# A nanobody against Vairimorpha ubiquitin-related modifier 1

A loop aspartate stands out on this face of ubiquitin-related modifier 1 from Vairimorpha. Flanked by other acidic residues, it lies beside strands that present leucine and isoleucine side chains.

Target sequence: MIVKFSGSSDTTLNNKSYTMHNLKSVRDVFIQIHKDITVEFTNADGSIKDGVLCLLDDSDWELTNCYESDIKNVHTITLINTIHGG

Starting nanobody: DVQLQESGGGLVQAGGSLRLSCAASGSTSNIILMGWWRQAPGKEREFVARIYRGGGTALADSVKGRFTISIDSAENTLALQMNRLKPEDTAVYYCFAFSEDAYWGQGTQVTVSS

Backbone model:
Amino acid sequence: MIVKFSGSSDTTLNNKSYTMHNLKSVRDVFIQIHKDITVEFTNADGSIKDGVLCLLDDSDWELTNCYESDIKNVHTITLINTIHGG
Amino acid sequence: DVQLQESGGGLVQAGGSLRLSCAASGSTSNIILMGWWRQAPGKEREFVARIYRGGGTALADSVKGRFTISIDSAENTLALQMNRLKPEDTAVYYCFAFSEDAYWGQGTQVTVSS
């Protein structure tokens, strides 16, 4: 599974792909992002920060019920910060 | 690369209406969502409305029933119809598009007087 970021105030995050393995849920992915990559998009408990959009392959995660989304066949998760940036 | 240009902002009395437009140009074929965010002085930018390539829409609770988002694919133009405007709707309104990256317009000022 690949994680991507857009709209970050840290421009080193934009256009980079981060590989993650053996994660079972969206919440676990968001915990791992906060722990290992950046605190900008998710909280330590794996909740998404206000103003962040989440795409599962190119679809809004809301279409599959947000945190309840099945990510078994998801190849890319994209987090987009819409509060910070230009 | 996507360029966004807003128009239609201005001064209006409470209860009035405005229609914002956003023209998209450049590499527009891969846009998967467009939308409107707004920022009042001293506040963080906040979501107003978004529309997805498949036609699905979402609006902020504070504007549901008053604002309508639409897109004219023939003209590559995003629109926000704003009815029953209130002073708390006063903000700079930004057009937003996402394809492979996030793109923002320069913003258009909307001022609602009491």

Residues are numbered sequentially along each chain, without an antibody scheme. All structures and binding effects here were computed rather than measured, and may be mistaken.

That aspartate, target D60, initially took a hydrogen bond from the nanobody's Y52 and, along with target E62, formed salt bridges with its R50. In CDR3, F96 and F98 lay against the target's strands, while framework residues W37, E44 and W104 met target L53, T82 and I83. Each round changed the reference, meaning the best design so far, and was compared with it.

## Round 1: Y52R

Y52R in CDR2 made the nanobody far less likely to bind, by the model. The tyrosine had rested against target D60 and hydrogen-bonded to it, whereas the arginine variant could not be placed reliably. A complementary charge apparently could not replace the ring and hydroxyl.

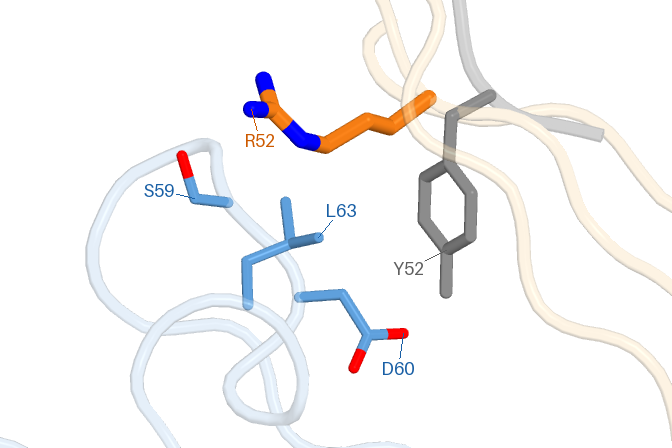
Y52R near target S59, D60 and L63, with the old side chain gray, the new one orange and target residues blue. Here and below, any dashes link polar atoms that lie close in one sampled model; some don't hold up in repeat predictions, and the text doesn't count them.

## Round 2: R50L

With R50L, also in CDR2, binding was predicted to be less likely. Leucine cannot form the arginine's salt bridges to target D60 and E62, which probably explains why the model no longer settled on a pose.

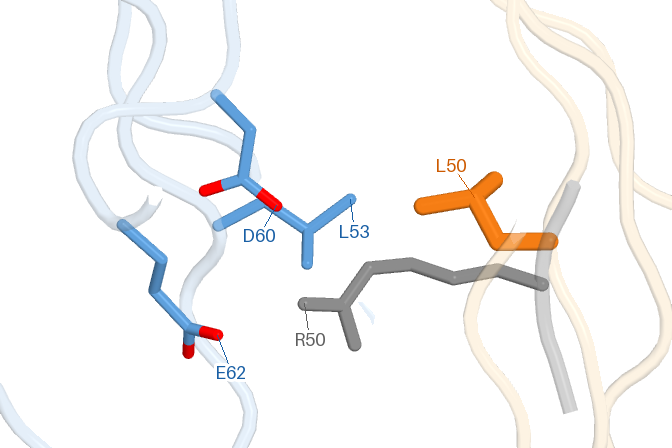
R50L beside target L53, D60 and E62.

## Round 3: F98I

The model judged F98I in CDR3 much less likely to bind. Phenylalanine had covered target L55, T78 and I80, but with isoleucine the docking was uncertain. Being hydrophobic seemed insufficient without a broad, flat ring.

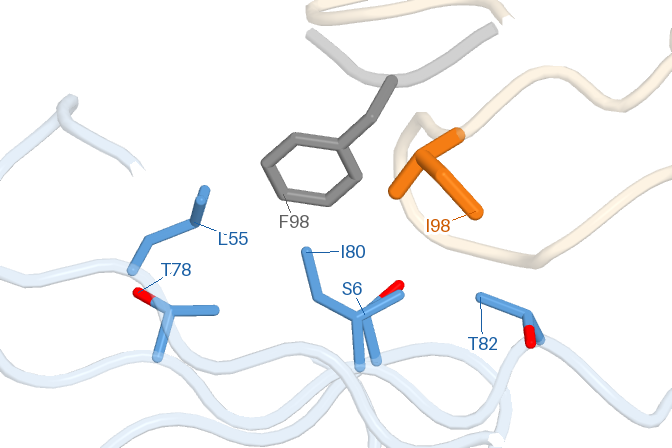
F98I among target S6, L55, T78 and I80.

## Round 4: A102S

A102S in CDR3 raised the modelled likelihood of binding and became the reference. Serine kept alanine's backbone hydrogen bond to target S6 and added another through its hydroxyl. The neighbouring binder D101 also gained a hydrogen bond to target N15. A small polar group seemed to suit this edge of the site.

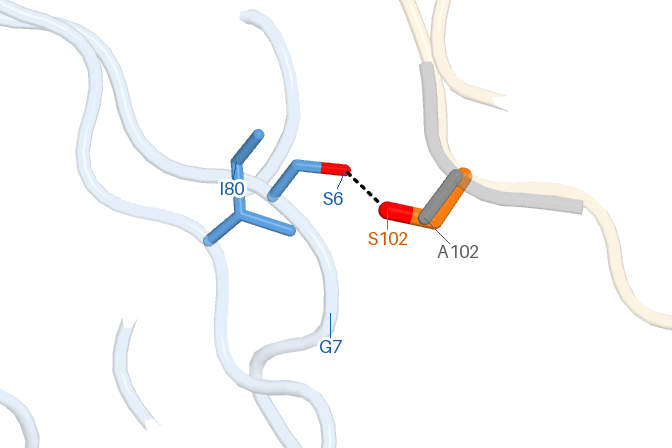
A102S with target S6, G7 and I80.

## Round 5: I32H+L33F

The CDR1 pair I32H+L33F was less likely to bind, by the model, and was dropped. Histidine lay against target D58 as isoleucine had, while phenylalanine extended leucine's contact with target L53 to L55 and I80. These contacts did not explain the setback.

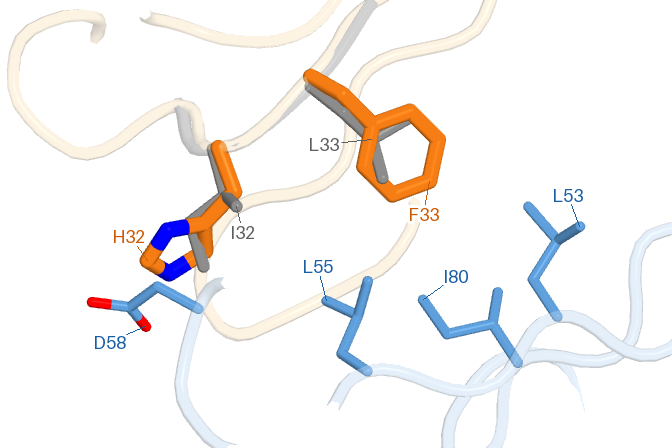
I32H+L33F facing target L53, L55, D58 and I80.

## Round 6: F98D

F98D sharply reduced the predicted chance of binding. The reference's ring touched target S6, L55, T78 and I80, and no dependable pose remained without it. Aspartate, like isoleucine, lacks an aromatic face, and it would also put a charge against largely nonpolar surface.

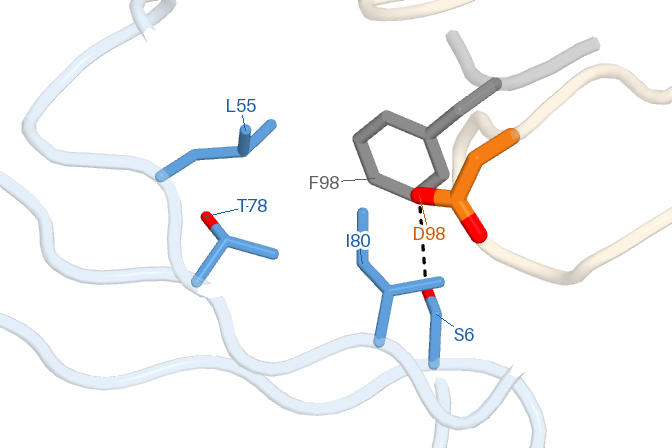
F98D against target S6, L55, T78 and I80.

## Round 7: I32W

Binding became far less likely in the model with I32W. Isoleucine had sat against target D58, while the tryptophan variant had no trustworthy placement. The bulky indole may have been hard to accommodate beside that loop.

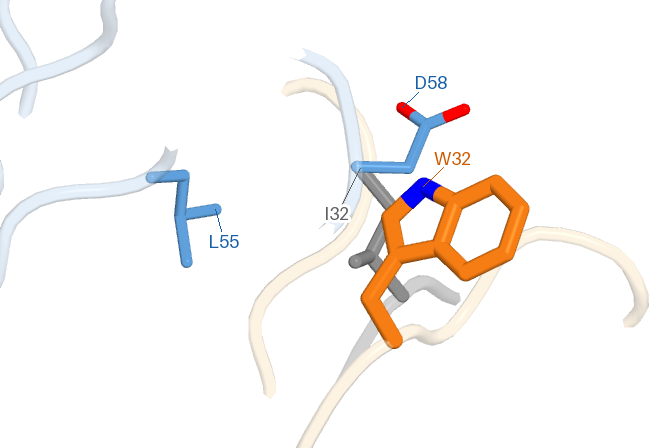
I32W near target L55 and D58.

## Round 8: I32H+D101H

Combined, I32H+D101H gave a design predicted to be much less likely to bind. In the reference, I32 touched target D58 and D101 hydrogen-bonded to target S6 and N15. The double histidine variant left the pose unresolved, and the damage could not be assigned to either change.

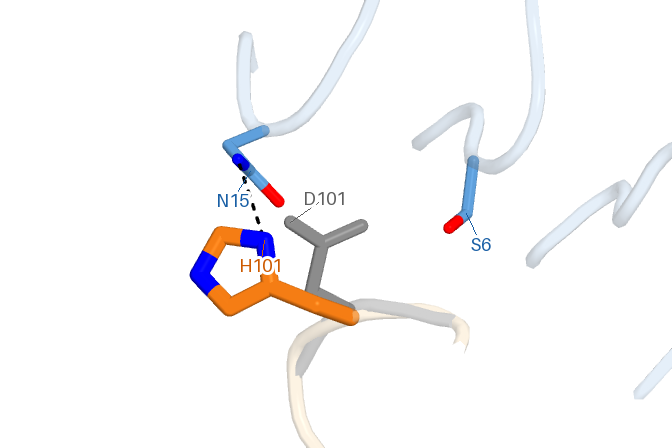
The D101H change with target S6 and N15.

## Round 9: R53K

R53K in CDR2 left the nanobody about as likely to bind, by the model, so the reference stood. The arginine had only grazed target D58, and lysine made no lasting contact, suggesting that this position contributed little.

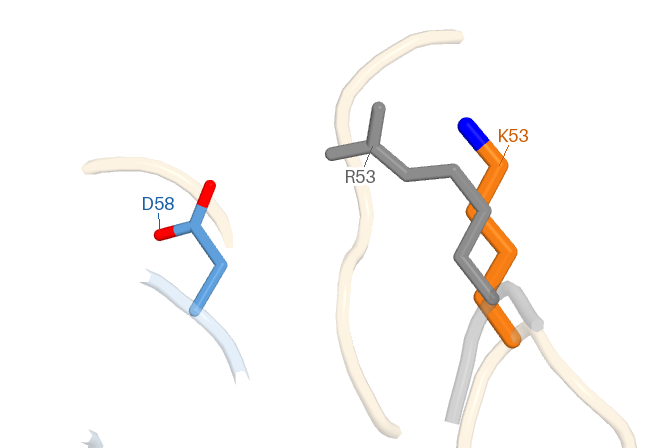
Binder change R53K near target D58.

## Round 10: L33F+A58P

The model rated L33F+A58P more likely to bind, and both changes joined A102S in the reference. Phenylalanine again reached target L55 and I80 as well as L53. Binder position 58, in CDR2, made no steady contact as alanine or proline, although proline may have stiffened the backbone. Neither change was tested alone, so the gain belonged to the pair.

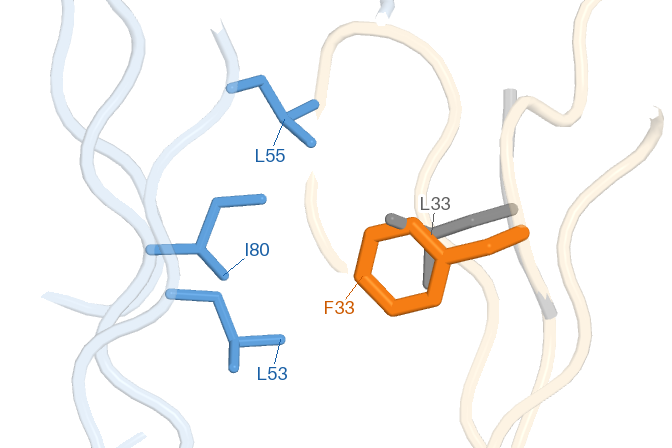
The L33F change over target L53, L55 and I80.

## Round 11: F98Y

After F98Y the computed likelihood of binding hardly moved, and phenylalanine stayed. Tyrosine retained the contacts with target S6, L55 and I80 but lost T78. Set beside the isoleucine and aspartate results, this pointed to the aromatic ring as the important feature.

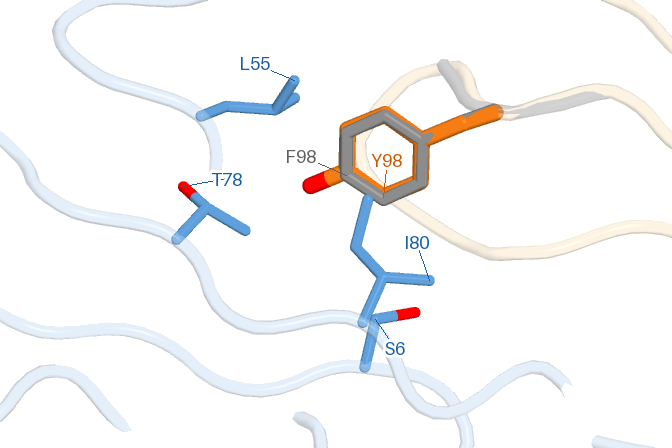
F98Y with target S6, L55, T78 and I80.

## Round 12: I32K+R50Y

I32K+R50Y was far less likely to bind, according to the model. Lysine kept the contact with target D58 and added a salt bridge to it. Tyrosine offered a hydrogen bond to target D60 in place of arginine's salt bridges to D60 and E62 and its contact with L53. Losing arginine was a plausible cause, given R50L, but lysine may have contributed.

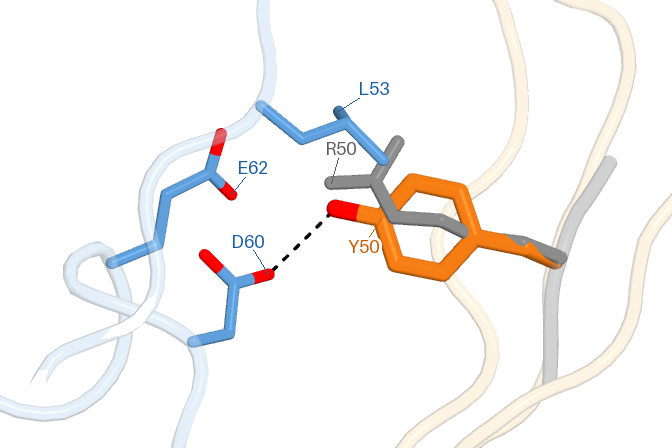
The R50Y change beside target L53, D60 and E62.

## Round 13: D101P

D101P in CDR3 lowered the predicted chance of binding. Aspartate's hydrogen bond to target S6 disappeared, and proline only brushed S6 and N15. A new salt bridge between binder E100 and target K4 did not make up the difference. The lost bond or proline's backbone constraint could have been responsible.

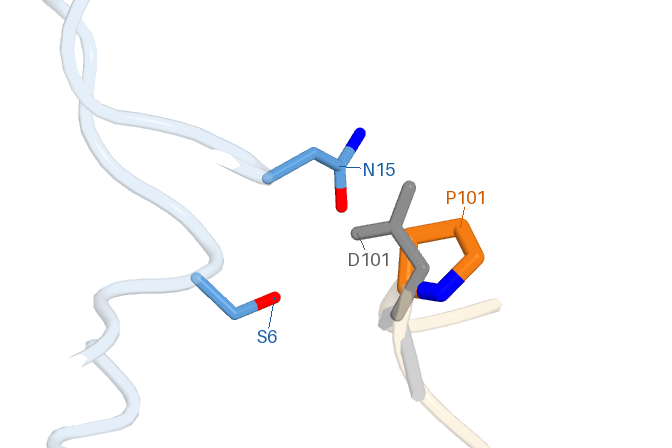
D101P next to target S6 and N15.

## Round 14: G56Y

With G56Y in CDR2, the nanobody was far more likely to bind, by the model, and this became the reference. Glycine had made no steady contact. Tyrosine lay across target D60, E62 and L63 and hydrogen-bonded to E62. Its ring and hydroxyl appeared well matched to a helix presenting a leucine next to a carboxylate.

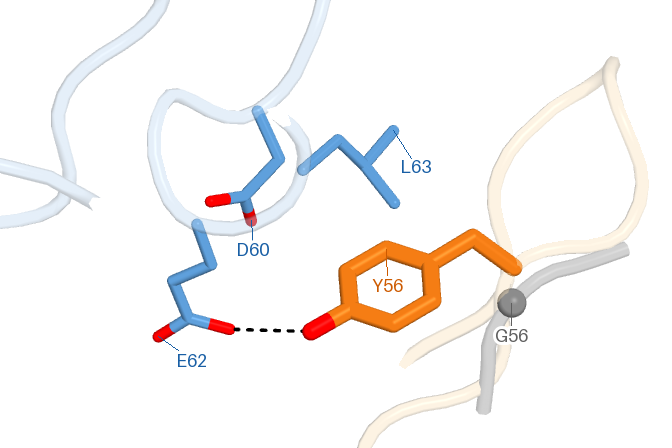
G56Y alongside target D60, E62 and L63.

## Round 15: Y56D+D101E

The prediction for Y56D+D101E was that binding was much less likely. Aspartate still touched target L63, but lost tyrosine's hold on E62 and brought a like charge close to D60. Glutamate touched target N15 without the old hydrogen bond to S6, and binder I32 gained contact with target L55. Repulsion and lost hydrogen bonds could both have mattered.

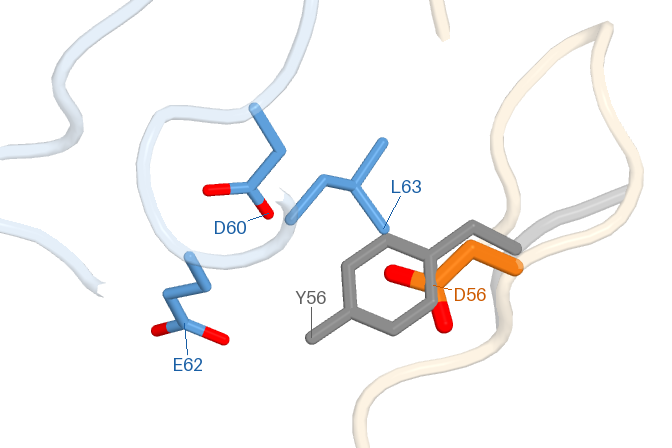
The Y56D change facing target D60, E62 and L63.

## Round 16: Y56A

Y56A made binding less likely in the model. Alanine scarcely reached target L63 and gave up tyrosine's contacts with D60 and E62, including the hydrogen bond. This supported the idea that tyrosine's side chain, beyond simply replacing a flexible glycine, provided the benefit.

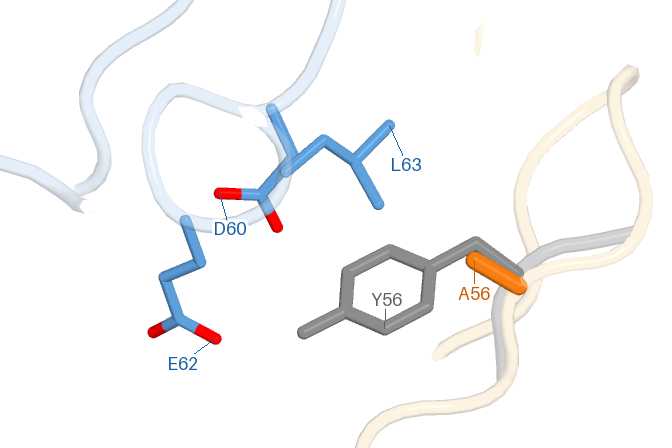
Y56A near target D60, E62 and L63.

## Round 17: F33M

By the model, F33M in CDR1 was about as likely to bind as the reference, which kept phenylalanine. Methionine made only glancing contact with target L53, where the ring had covered L53, L55 and I80. That broader coverage therefore seemed dispensable, a reason for caution in crediting the earlier gain to L33F.

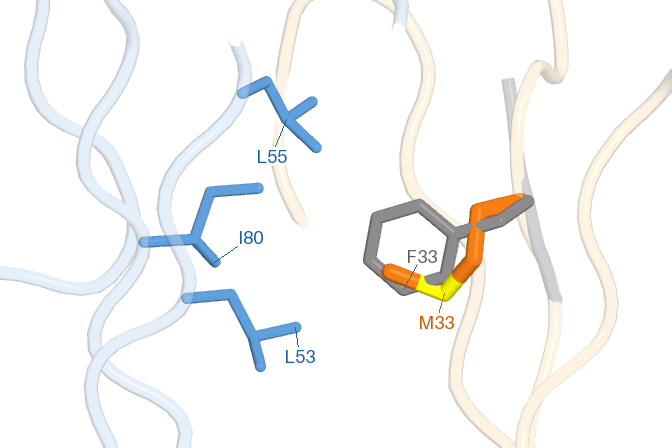
F33M over target L53, L55 and I80.

## Round 18: I32H+R50V

The modelled chance of binding fell steeply with I32H+R50V. Histidine preserved the contact with target D58, but valine lost arginine's salt bridges to D60 and E62 and its contact with L53. Binder Y56 also stopped packing against target E62. Arginine may have helped organise this corner, although histidine's share was unknown.

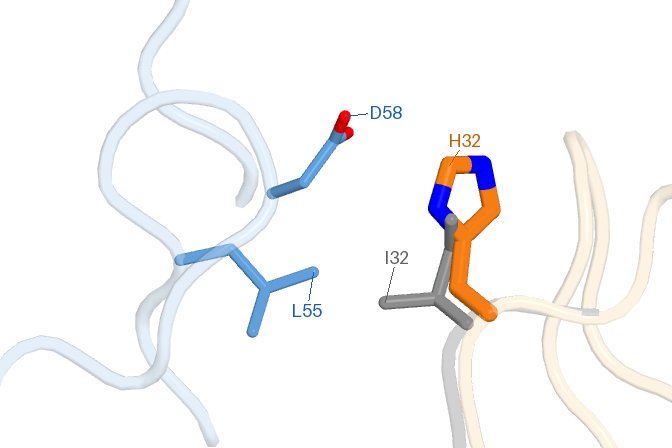
The I32H change beside target L55 and D58.

## The final design

The best design carried L33F+G56Y+A58P+A102S. The model placed it confidently and judged it far more likely to bind than the starting nanobody.

Final sequence: DVQLQESGGGLVQAGGSLRLSCAASGSTSNIIFMGWWRQAPGKEREFVARIYRGGYTPLADSVKGRFTISIDSAENTLALQMNRLKPEDTAVYYCFAFSEDSYWGQGTQVTVSS

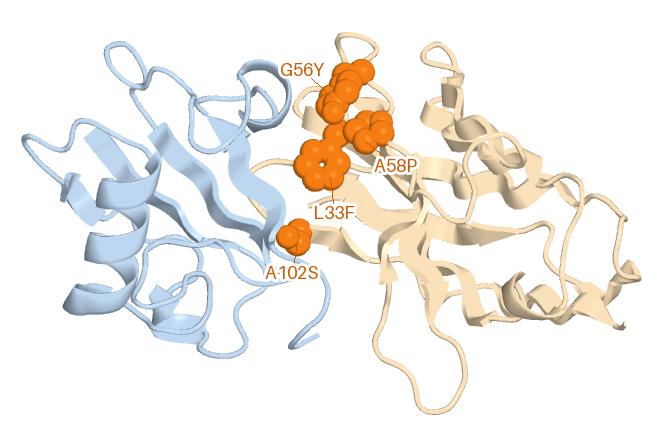
The final complex, with the target pale blue, the nanobody pale orange and the changed side chains as orange spheres.

## What the target wants from a binder

At target D60, E62 and L63, the predictions favored an arginine at binder position 50 to pair with both carboxylates, and tyrosines at 52 and 56 for packing and hydrogen bonds. They argued against removing that arginine, swapping Y52 for another arginine, or making position 56 small or acidic.

Over target L55 and I80, they favored phenylalanine or tyrosine at binder position 98 over isoleucine or aspartate. Position 33 accepted phenylalanine or methionine. Beside target D58, isoleucine remained the choice at binder position 32: tryptophan fared badly, and histidine and lysine appeared only in unfavorable pairs.

At target S6, the predictions favored short hydrogen-bonding side chains, aspartate at binder position 101 and serine at 102, and disfavored proline at 101. The framework's W37, E44 and W104 completed the modelled interface around target L53, T82, I83 and G86, but were never varied.